Designing an antibody Fv against a Chloroflexota histidine kinase domain protein

How does an antibody grip a helical surface where leucines and isoleucines lie beside arginines and glutamates? Nonpolar side chains favor being covered, while charged ones are costly to take out of water unless they find a partner. That is the problem posed by this target, a signal transduction histidine kinase dimerisation/phosphoacceptor domain-containing protein from Chloroflexota.

The target sequence, possibly a single domain of the protein: MPDRTREEWQQRFQEAPDEELIRLLVHDLRGPLTGLISATRLLSTEQTNAEQIRELGQILHRAAHNMELILEAVLEQDRSRRSHLPDDHA

The starting Fv: VH: QVQLQQSGPELVRPGVSVKISCKGSGYTGNKNAFHWVKQSHAKSLEWIGVFELIISKANYNQKFKGRATMTVDKSSSTAYMELARLTSEDSAIYYCARTYITDDTNGGLDYWGQGTSVTVSS VL: DIVLTQSPASLAVSLGQRATISCRASESLLLLIIDFLNWFQQKPGQPPKLLISAADDLESGVPARFIGSGSGTDFSLNIHPVEEDDTAMYFCQQYYTLPYTFGGGTKLEIK

Computed backbone of the complex, before any changes:
């Protein structure tokens, strides 16, 4: 699975039609959420050592970070599209 | 490219054990989980269990607990499933399959071995 | 254990038409925004092949004419247009909780 940068997430949502932003957000969040759910289920196991906990924690941290990047990109695109009118009224 | 290669067909007598291997290639690290699935007739699929590499622990379907033993030899990238006290009801094709646990996975069983036929006969 | 009930057990569909396969779960497979349901295709002499994960996520290399839908307890796999190569067994499988379980399968034939 490729890691996307903040800029790559921004570009993906910039290229999306307005009516698809929510659909793409839900779709893109499924991966990181599945990772979070899987890692937390494994951490519930009685027999994890410190190295295993650290490794599962890294999966959790990266999944949460990816979700944050996706949400930021959608929010930034939403703001950009609402401010695209050429003649602002005072 | 991930490949799972299973050991060859087994013809065994009732009451013995069989140990099936599943050699993986084209992957790295401990983020894989290896599942074992029984197909006893043309349609019926049963999940036997999973070995989670990241925690080095197996979880078994209760139906097979006490008879199935799953292990992984990390040095050879080979998963094993041993099934004890075989009866004619255990005649089936046994598959290994994997899931890949990352921060961006949908949790599917995306790669499967070719299957190992086990025939239990008197 | 979660029971998955597939229907129909078999169907024959004319080339180019729509095939619809249903899978009903005895418990909801939805957690947050994810339905933990896979669809597999199995041709004779071959292992199962993953078509769709998370109820509607098409796997890489699988043709877009395979469409998964549904949520919670009711799911479907639609194939349109049906091609000769689609003659196979189709299974749903839940991965919501252990033990993982499979539906009984649906045989699709091209008539």
């Amino acid at each position: 699975m490729p890691d996307r940068t903040r800029e790559e997430w921004q570009q993906r949502f910039q290229e999306a039609p307005d009516e698809e932003l929510i659909r793409l957000l839900v779709h893109d969040l499924r991966g990181p959420l599945t990772g979070l759910i899987s890692a937390t289920r494994l951490l519930s196991t009685e027999q994890t050592n410190a190295e295993q906990i650290r490794e599962l924690g890294q999966i959790l941290h990266r999944a949460a970070h990816n979700m944050e990047l996706i949400l930021e990109a959608v929010l930034e695109q939403d703001r950009s599209r609402r401010s695209h009118l050429p003649d602002d009224h005072a | 490219q991930v490949q799972l290669q299973q050991s060859g067909p087994e013809l065994v007598r009732p009451g013995v054990s069989v140990k099936i291997s599943c050699k993986g290639s084209g992957y790295t690290g401990n983020k894989n989980a290896f599942h074992w699935v029984k197909q006893s007739h043309a349609k019926s699929l049963e999940w036997i269990g999973v070995f989670e590499l990241i925690i080095s622990k197996a979880n078994y379907n209760q139906k097979f607990k006490g008879r199935a033993t799953m292990t992984v030899d990390k040095s050879s990238s080979t998963a094993y499933m041993e099934l004890a006290r075989l009866t004619s009801e255990d005649s089936a094709i046994y598959y290994c399959a994997r899931t890949y646990i990352t921060d961006d996975t949908n949790g599917g069983l995306d790669y499967w071995g070719q299957g190992t036929s086990v025939t239990v006969s008197s | 254990d979660i029971v998955l009930t597939q229907s129909p057990a078999s169907l024959a569909v004319s080339l180019g038409q729509r095939a619809t396969i249903s899978c009903r779960a005895s418990e909801s497979l939805l957690l947050l925004i994810i339905d933990f349901l896979n669809w597999f295709q199995q041709k004779p002499g071959q292992p199962p092949k993953l078509l769709i994960s998370a109820a509607d996520d098409l796997e890489s290399g699988v043709p877009a004419r395979f469409i998964g839908s549904g949520s919670g307890t009711d799911f479907s796999l639609n194939i349109h247009p049906v091609e000769e190569d689609d003659t196979a067994m189709y299974f749903c499988q839940q991965y919501y909780t252990l033990p993982y379980t499979f539906g009984g399968g649906t045989k699709l034939e091209i008539k």

Heavy- and light-chain residues carry the prefixes H: and L:, and target residues have none. Numbering runs sequentially along each chain, without an antibody numbering scheme. All structures and binding outcomes here come from computation, not measurement. The starting design serves as the current lead until an edited version outranks it.

1. What happens if H:E52D shortens an acid in CDR-H2 while L:D57T removes one from CDR-L2? Result: Predicted binding is reduced. H:D52 still rests against target L42, as the glutamate does, but L:T57 gives up the aspartate's contact with H27 and only grazes R30. H:I54 also loses its packing against E55. The loss at H27 is a plausible cause, though the two edits cannot be separated.

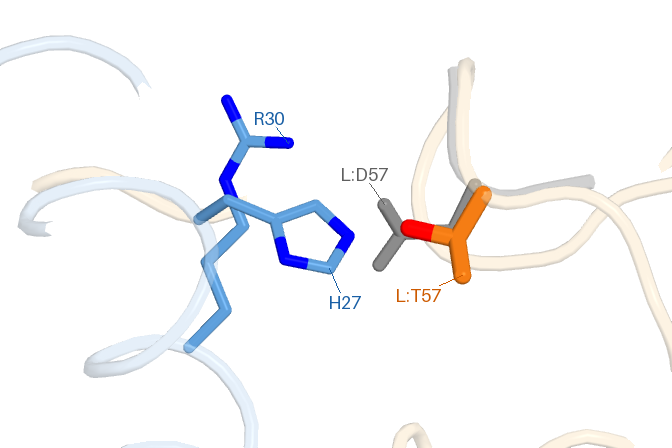
L:D57T is shown with target H27 and R30, with the old side chain in gray, the new one in orange and target residues in blue. These views use one predicted model apiece and draw its polar contacts as dashes; only those that persist from model to model count as bonds in the text.

2. How does the design respond to two asparagines, H:S56N in CDR-H2 and L:F36N in CDR-L1? Result: It is expected to be a weaker binder. Either residue at H:56 only brushes Q52. L:F36, however, lies against I37, and the small polar asparagine keeps no steady contact. The backbone hydrogen bond from L:Y96 to R41 also goes, while H:E52 gains a salt bridge to R41. Taking the aromatic ring off I37 probably costs more than that new pairing returns.

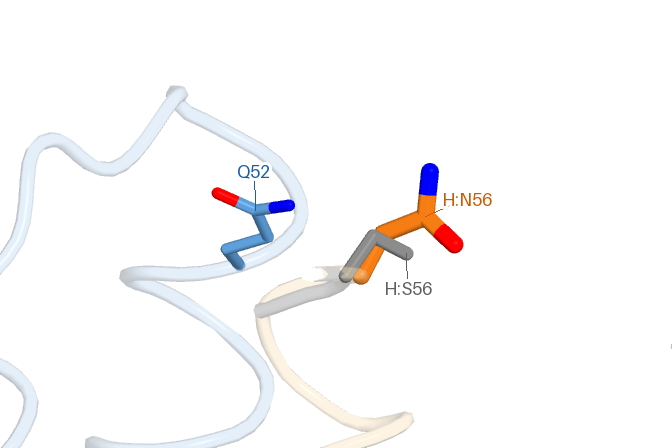
H:S56N is shown with target Q52.

3. Suppose H:S56R adds a positive charge and L:I33L swaps a CDR-L1 isoleucine for its isomer. What follows? Result: The variant ranks worse. H:R56 stays at the fringe of Q52. L:I33 reaches V26, L29 and L33 on the target, whereas leucine retains only L33. L:L32 picks up I37, and H:I54 loses E55. Since the isomers are similarly hydrophobic, the smaller footprint suggests that branching matters here, although the arginine may also contribute.

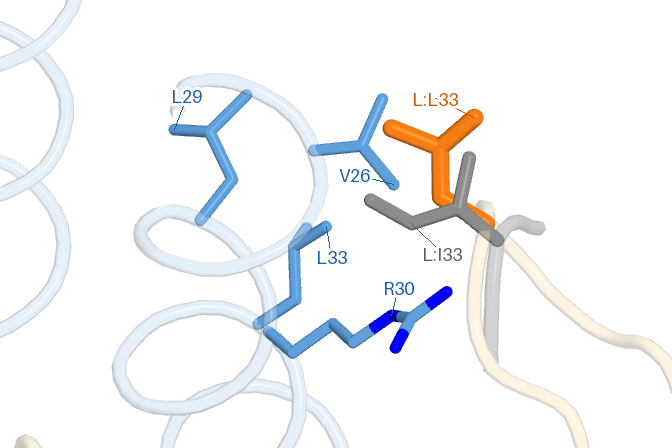
L:I33L is shown with target V26, L29, R30 and L33.

4. What comes of replacing two isoleucines, through H:I55K in CDR-H2 and L:I33F? Result: The pair is expected to reduce affinity. H:I55 packs against L42 and makes a backbone hydrogen bond to Q52. Lysine lacks that bond, but touches L42 and T48 and hydrogen bonds to T45, T48 and the L42 backbone. L:F33 merely skims V26, R30 and L33, where isoleucine sits snugly on the nonpolar patch. Elsewhere, H:I54 trades E55 for L42, and L:L32 gains I37. A poorly fitting ring may outweigh the new hydrogen bonds, which must compete with water.

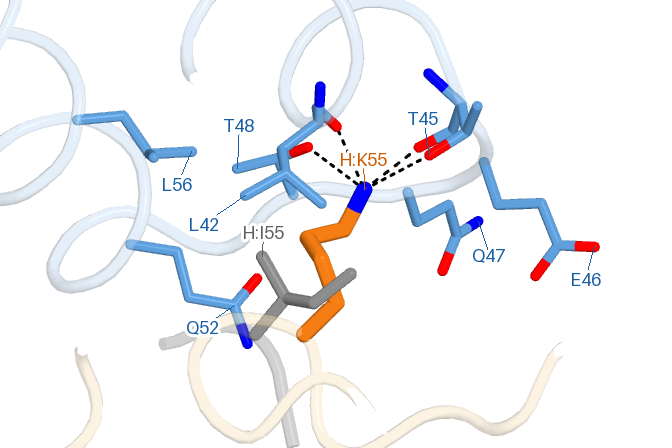
H:I55K is shown with target L42, T45, E46, Q47, T48, Q52 and L56.

5. What if H:I54H makes CDR-H2 more polar while H:D103I makes CDR-H3 less so? Result: The design is predicted to bind far worse. In the current lead, H:I54 lies against E55 and L56. H:D103 packs against R62 and A63, forms a salt bridge with R62 and hydrogen bonds to N66, although it sits near the like charge of D3. The edited Fv cannot be placed on the target with confidence, so there are no new contacts to explain the drop.

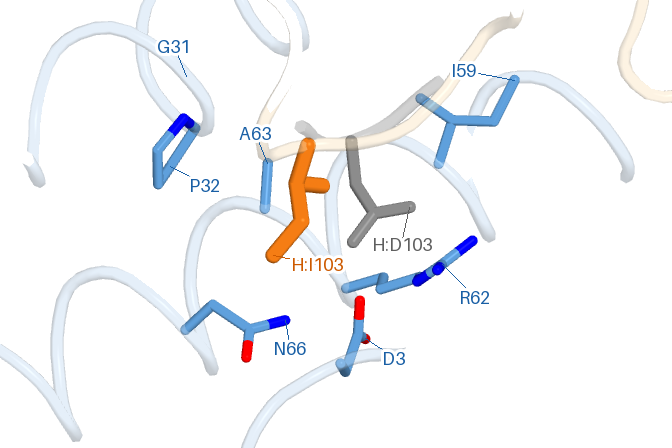
H:D103I is shown with target residues including D3, R62, A63 and N66.

6. How do H:S56D, H:T102G in CDR-H3 and L:L32I in CDR-L1 act together? Result: Predicted binding is improved, and all three edits enter the current lead. H:D56 remains marginal to Q52, while L:I32 turns a glancing contact with L33 into real packing. H:G102 only brushes G35, as threonine does, and also I59. Its neighbors engage more closely: H:D104 settles against G31, and H:T105 gains a backbone-to-backbone hydrogen bond with G31 and packing against T34. Glycine may free the loop to approach the helix, but no edit is tested alone.

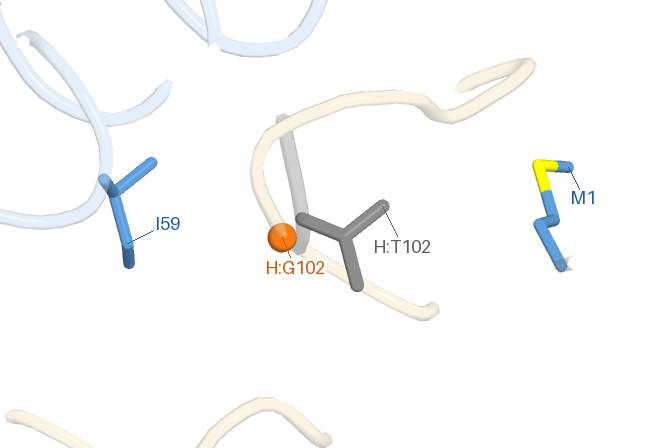
H:T102G is shown with target M1 and I59.

7. What is the effect of replacing two charged residues, with H:K31H in CDR-H1 and H:D103P? Result: This version is expected to be a stronger binder and becomes the current lead. H:H31 keeps the lysine's contact with I59 without holding a full positive charge near R62. H:P103 keeps the packing against R62 and A63, giving up the aspartate's hydrogen bond to N66 but also removing its charge from beside D3. L:I33 gains contact with R30. Both edits plausibly relieve repulsion while preserving fit.

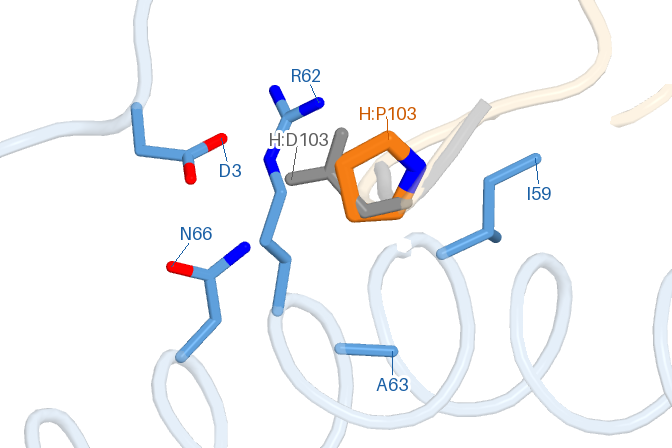
H:D103P is shown with target D3, I59, R62, A63 and N66.

8. Within CDR-L1, what happens when L:I32L restores leucine and L:I34E puts an acid near R30? Result: The variant ranks worse than the current lead. Both residues at L:32 pack against L33. L:I34 spans R30, L33 and T34; glutamate touches R30 and hydrogen bonds to T34, but leaves L33 and forms no salt bridge. H:H31 gains a hydrogen bond to E55, and H:D104 loses P32. The likely cost is exchanging nonpolar cover for an unpaired charge.

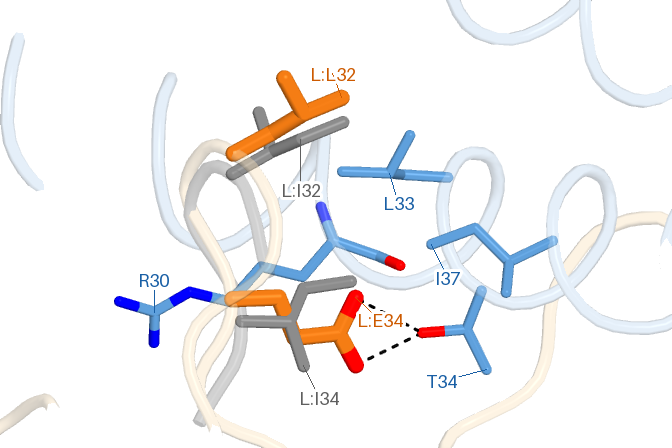
L:I34E and L:I32L are shown with target R30, L33, T34 and I37.

9. Where do H:K57L in CDR-H2 and L:Y95E in CDR-L3 take the design? Result: It is predicted to bind worse. In the current lead, H:K57 hydrogen bonds to the backbone of Q47 in a target loop. The leucine side chain has no donor and only grazes T45. Contacts with E46 from H:I55 and H:N59 disappear too, as does the packing of H:D104 against G31. Either residue at L:95 scarcely reaches R41, so a looser hold on the loop seems the likelier explanation.

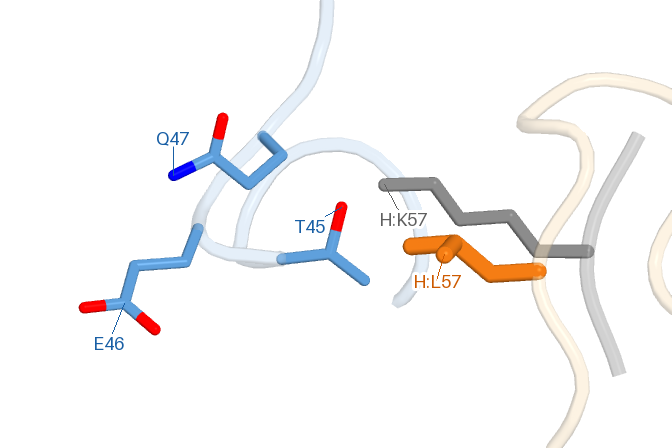
H:K57L is shown with target T45, E46 and Q47.

10. What if H:E52D returns, now with H:D104N in CDR-H3 and L:A54P in CDR-L2? Result: Predicted binding is essentially unchanged, and the current lead stays. H:D52 retains L42, H:N104 retains G31 and P32, and L:P54 loses only a faint contact with R30. CDR-H2 exchanges its contacts with E46 and Q47 for packing against T45 and L42. These shifts may roughly cancel.

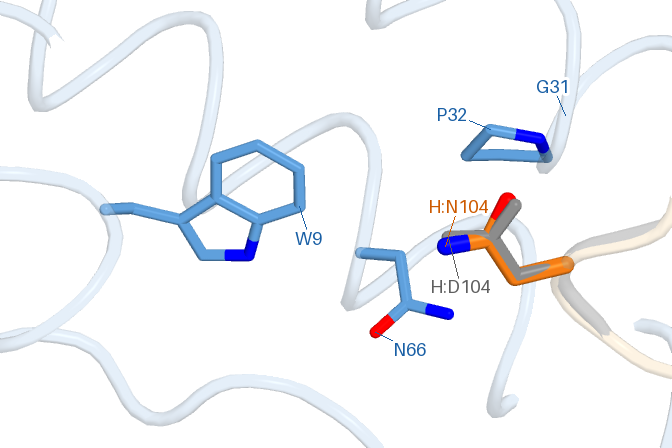
H:D104N is shown with target W9, G31, P32 and N66.

11. How does L:I34E fare alongside L:D56Y in CDR-L2? Result: Predicted binding is sharply reduced. Tyrosine lies against R30 but cannot reproduce the aspartate's salt bridge. L:E34 hydrogen bonds to T34 and keeps none of the isoleucine's packing. L:I32 also loses L33, L:I33 loses R30 and H:D104 loses P32, while H:H31 gains a hydrogen bond to E55. The steeper fall than in trial 8 suggests that the salt bridge matters, and that an acid at L:34 does not replace it.

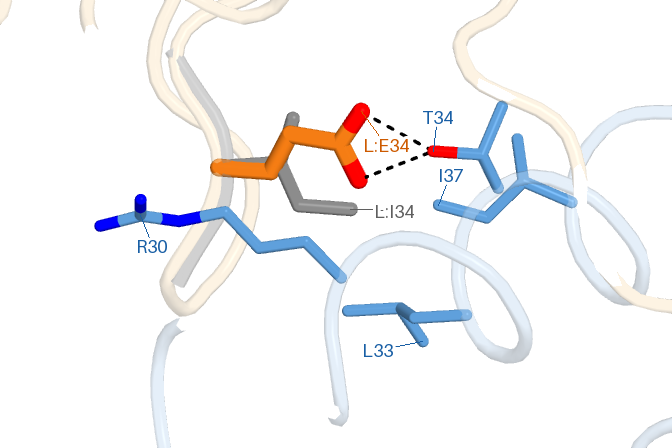
L:I34E is shown with target R30, L33, T34 and I37.

12. What follows when H:I54W adds bulk, together with L:A54G and L:D56N? Result: The design is expected to be a much weaker binder. Tryptophan keeps the contacts with E55, L56 and I59, adding L42 and a backbone hydrogen bond to Q52. L:G54 loses a slight touch on R30. L:N56 offers R30 a hydrogen bond in place of a salt bridge, and the salt bridge from L:D57 to R30 vanishes as well. Contacts with E46 and P32 are also lost, though H:P103 gains I59. Leaving R30 without these acids would fit trial 11, but the bulky tryptophan may carry its own cost.

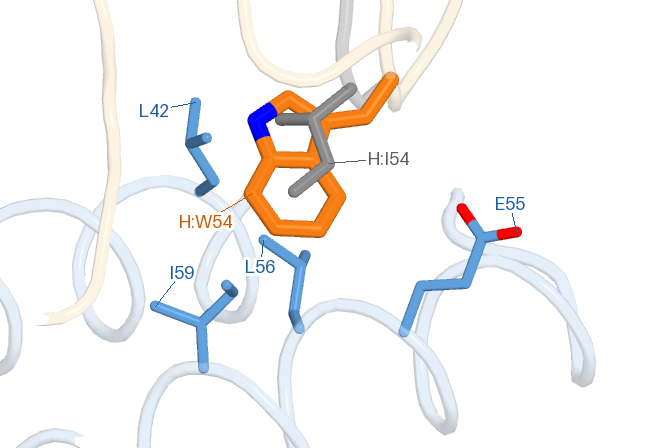
H:I54W is shown with target L42, E55, L56 and I59.

13. What do an aromatic ring from L:I32F and a positive charge from L:Y95R bring? Result: The variant ranks about the same, and neither edit is kept. Phenylalanine covers I37 as well as L33, but neighboring L:I33 loses its packing and backbone hydrogen bond with R30. Arginine, like tyrosine, hardly meets R41. The gain and loss within CDR-L1 may offset each other.

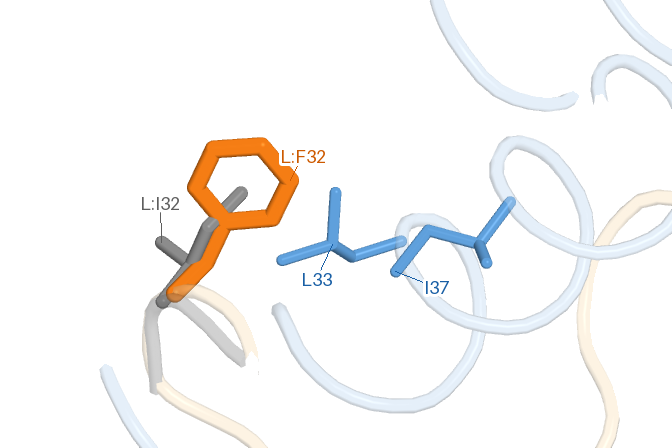
L:I32F is shown with target L33 and I37.

14. What happens when H:E52F replaces an acid with a ring and H:G108A adds a methyl group in CDR-H3? Result: The edits are expected to enhance affinity, and both join the current lead. H:F52 packs against L42, as glutamate does, while neither residue at H:108 makes steady contact with the target. L:I33 loses its contacts with R30, so the contacts alone do not explain the gain. A nonpolar ring may suit L42 better than either acid tried here, though alanine could also help by restraining its loop.

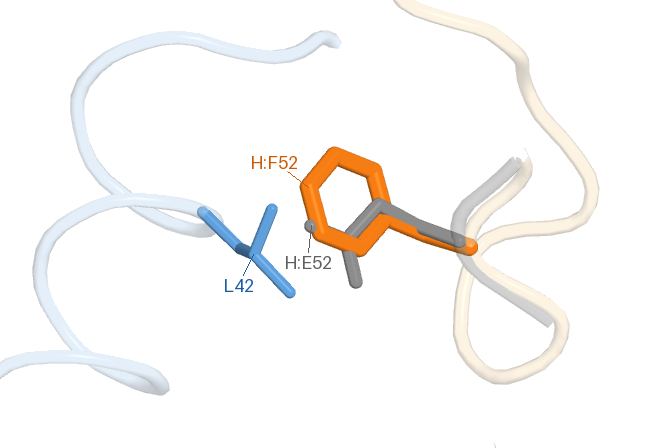
H:E52F is shown with target L42.

15. How does the design respond to H:Y100L and H:D104N, both in CDR-H3? Result: Predicted binding holds about level, and the edits are not carried forward. Leucine gives up the tyrosine's faint contact with M1. H:N104 again lies against G31 and P32, suggesting, with trial 10, that this position does not need a charge. H:T105 loses its hydrogen bond to G31 and its packing against T34, and the contacts do not reveal why that costs so little.

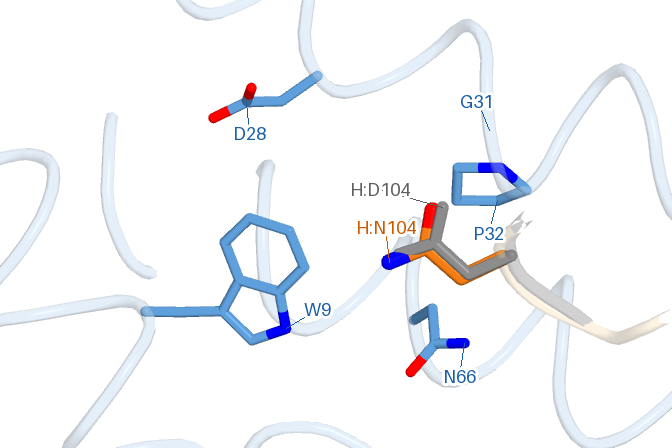
H:D104N is shown with target W9, D28, G31, P32 and N66.

The best design overall comes from trial 14. It carries H:K31H, H:E52F, H:S56D, H:T102G, H:D103P, H:G108A and L:L32I. It is predicted to bind far better than the start, and its interface is modelled with confidence.

Its sequence: VH: QVQLQQSGPELVRPGVSVKISCKGSGYTGNHNAFHWVKQSHAKSLEWIGVFFLIIDKANYNQKFKGRATMTVDKSSSTAYMELARLTSEDSAIYYCARTYIGPDTNGALDYWGQGTSVTVSS VL: DIVLTQSPASLAVSLGQRATISCRASESLLLIIIDFLNWFQQKPGQPPKLLISAADDLESGVPARFIGSGSGTDFSLNIHPVEEDDTAMYFCQQYYTLPYTFGGGTKLEIK

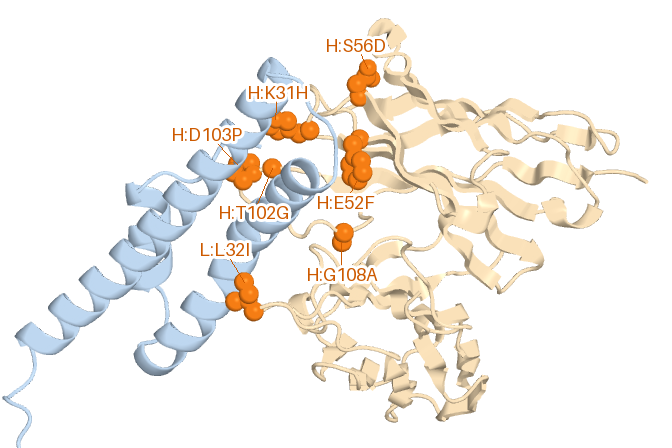
The whole final complex is shown with the target in pale blue, the binder in pale orange and the side chains that differ from the start as orange spheres.

What, then, does this target want from a binder? Because edits come in groups, the lesson at each position is an inference. On the light chain, the predictions favor a nonpolar CDR-L1 along the target helix: L:L31 and L:F36 against I37, and isoleucines at L:32, L:33 and L:34 around L33. Beside that patch they favor an acid at L:56 paired with R30, with L:D57 meeting H27 and the backbone of L:Y96 bonding to R41.

On the heavy chain, the predictions favor nonpolar side chains at H:F52 against L42, H:I54 against E55 and L56, and H:I55 against E46 and T48, with a hydrogen bond donor at H:K57 for the Q47 backbone. Near R62 they favor largely uncharged residues: H:H31 on I59, and H:P103 on R62 and A63, its backbone bonding to N66. H:G102 accompanies a CDR-H3 that lies close to G31, P32 and T34, where H:104 accepts aspartate or asparagine.

The predictions disfavor removing the acid at L:56, putting polar residues at L:34, L:36 or H:54, reshaping L:I33 and leaving like charges close together. Extra contacts from a larger side chain do not by themselves promise better predicted binding.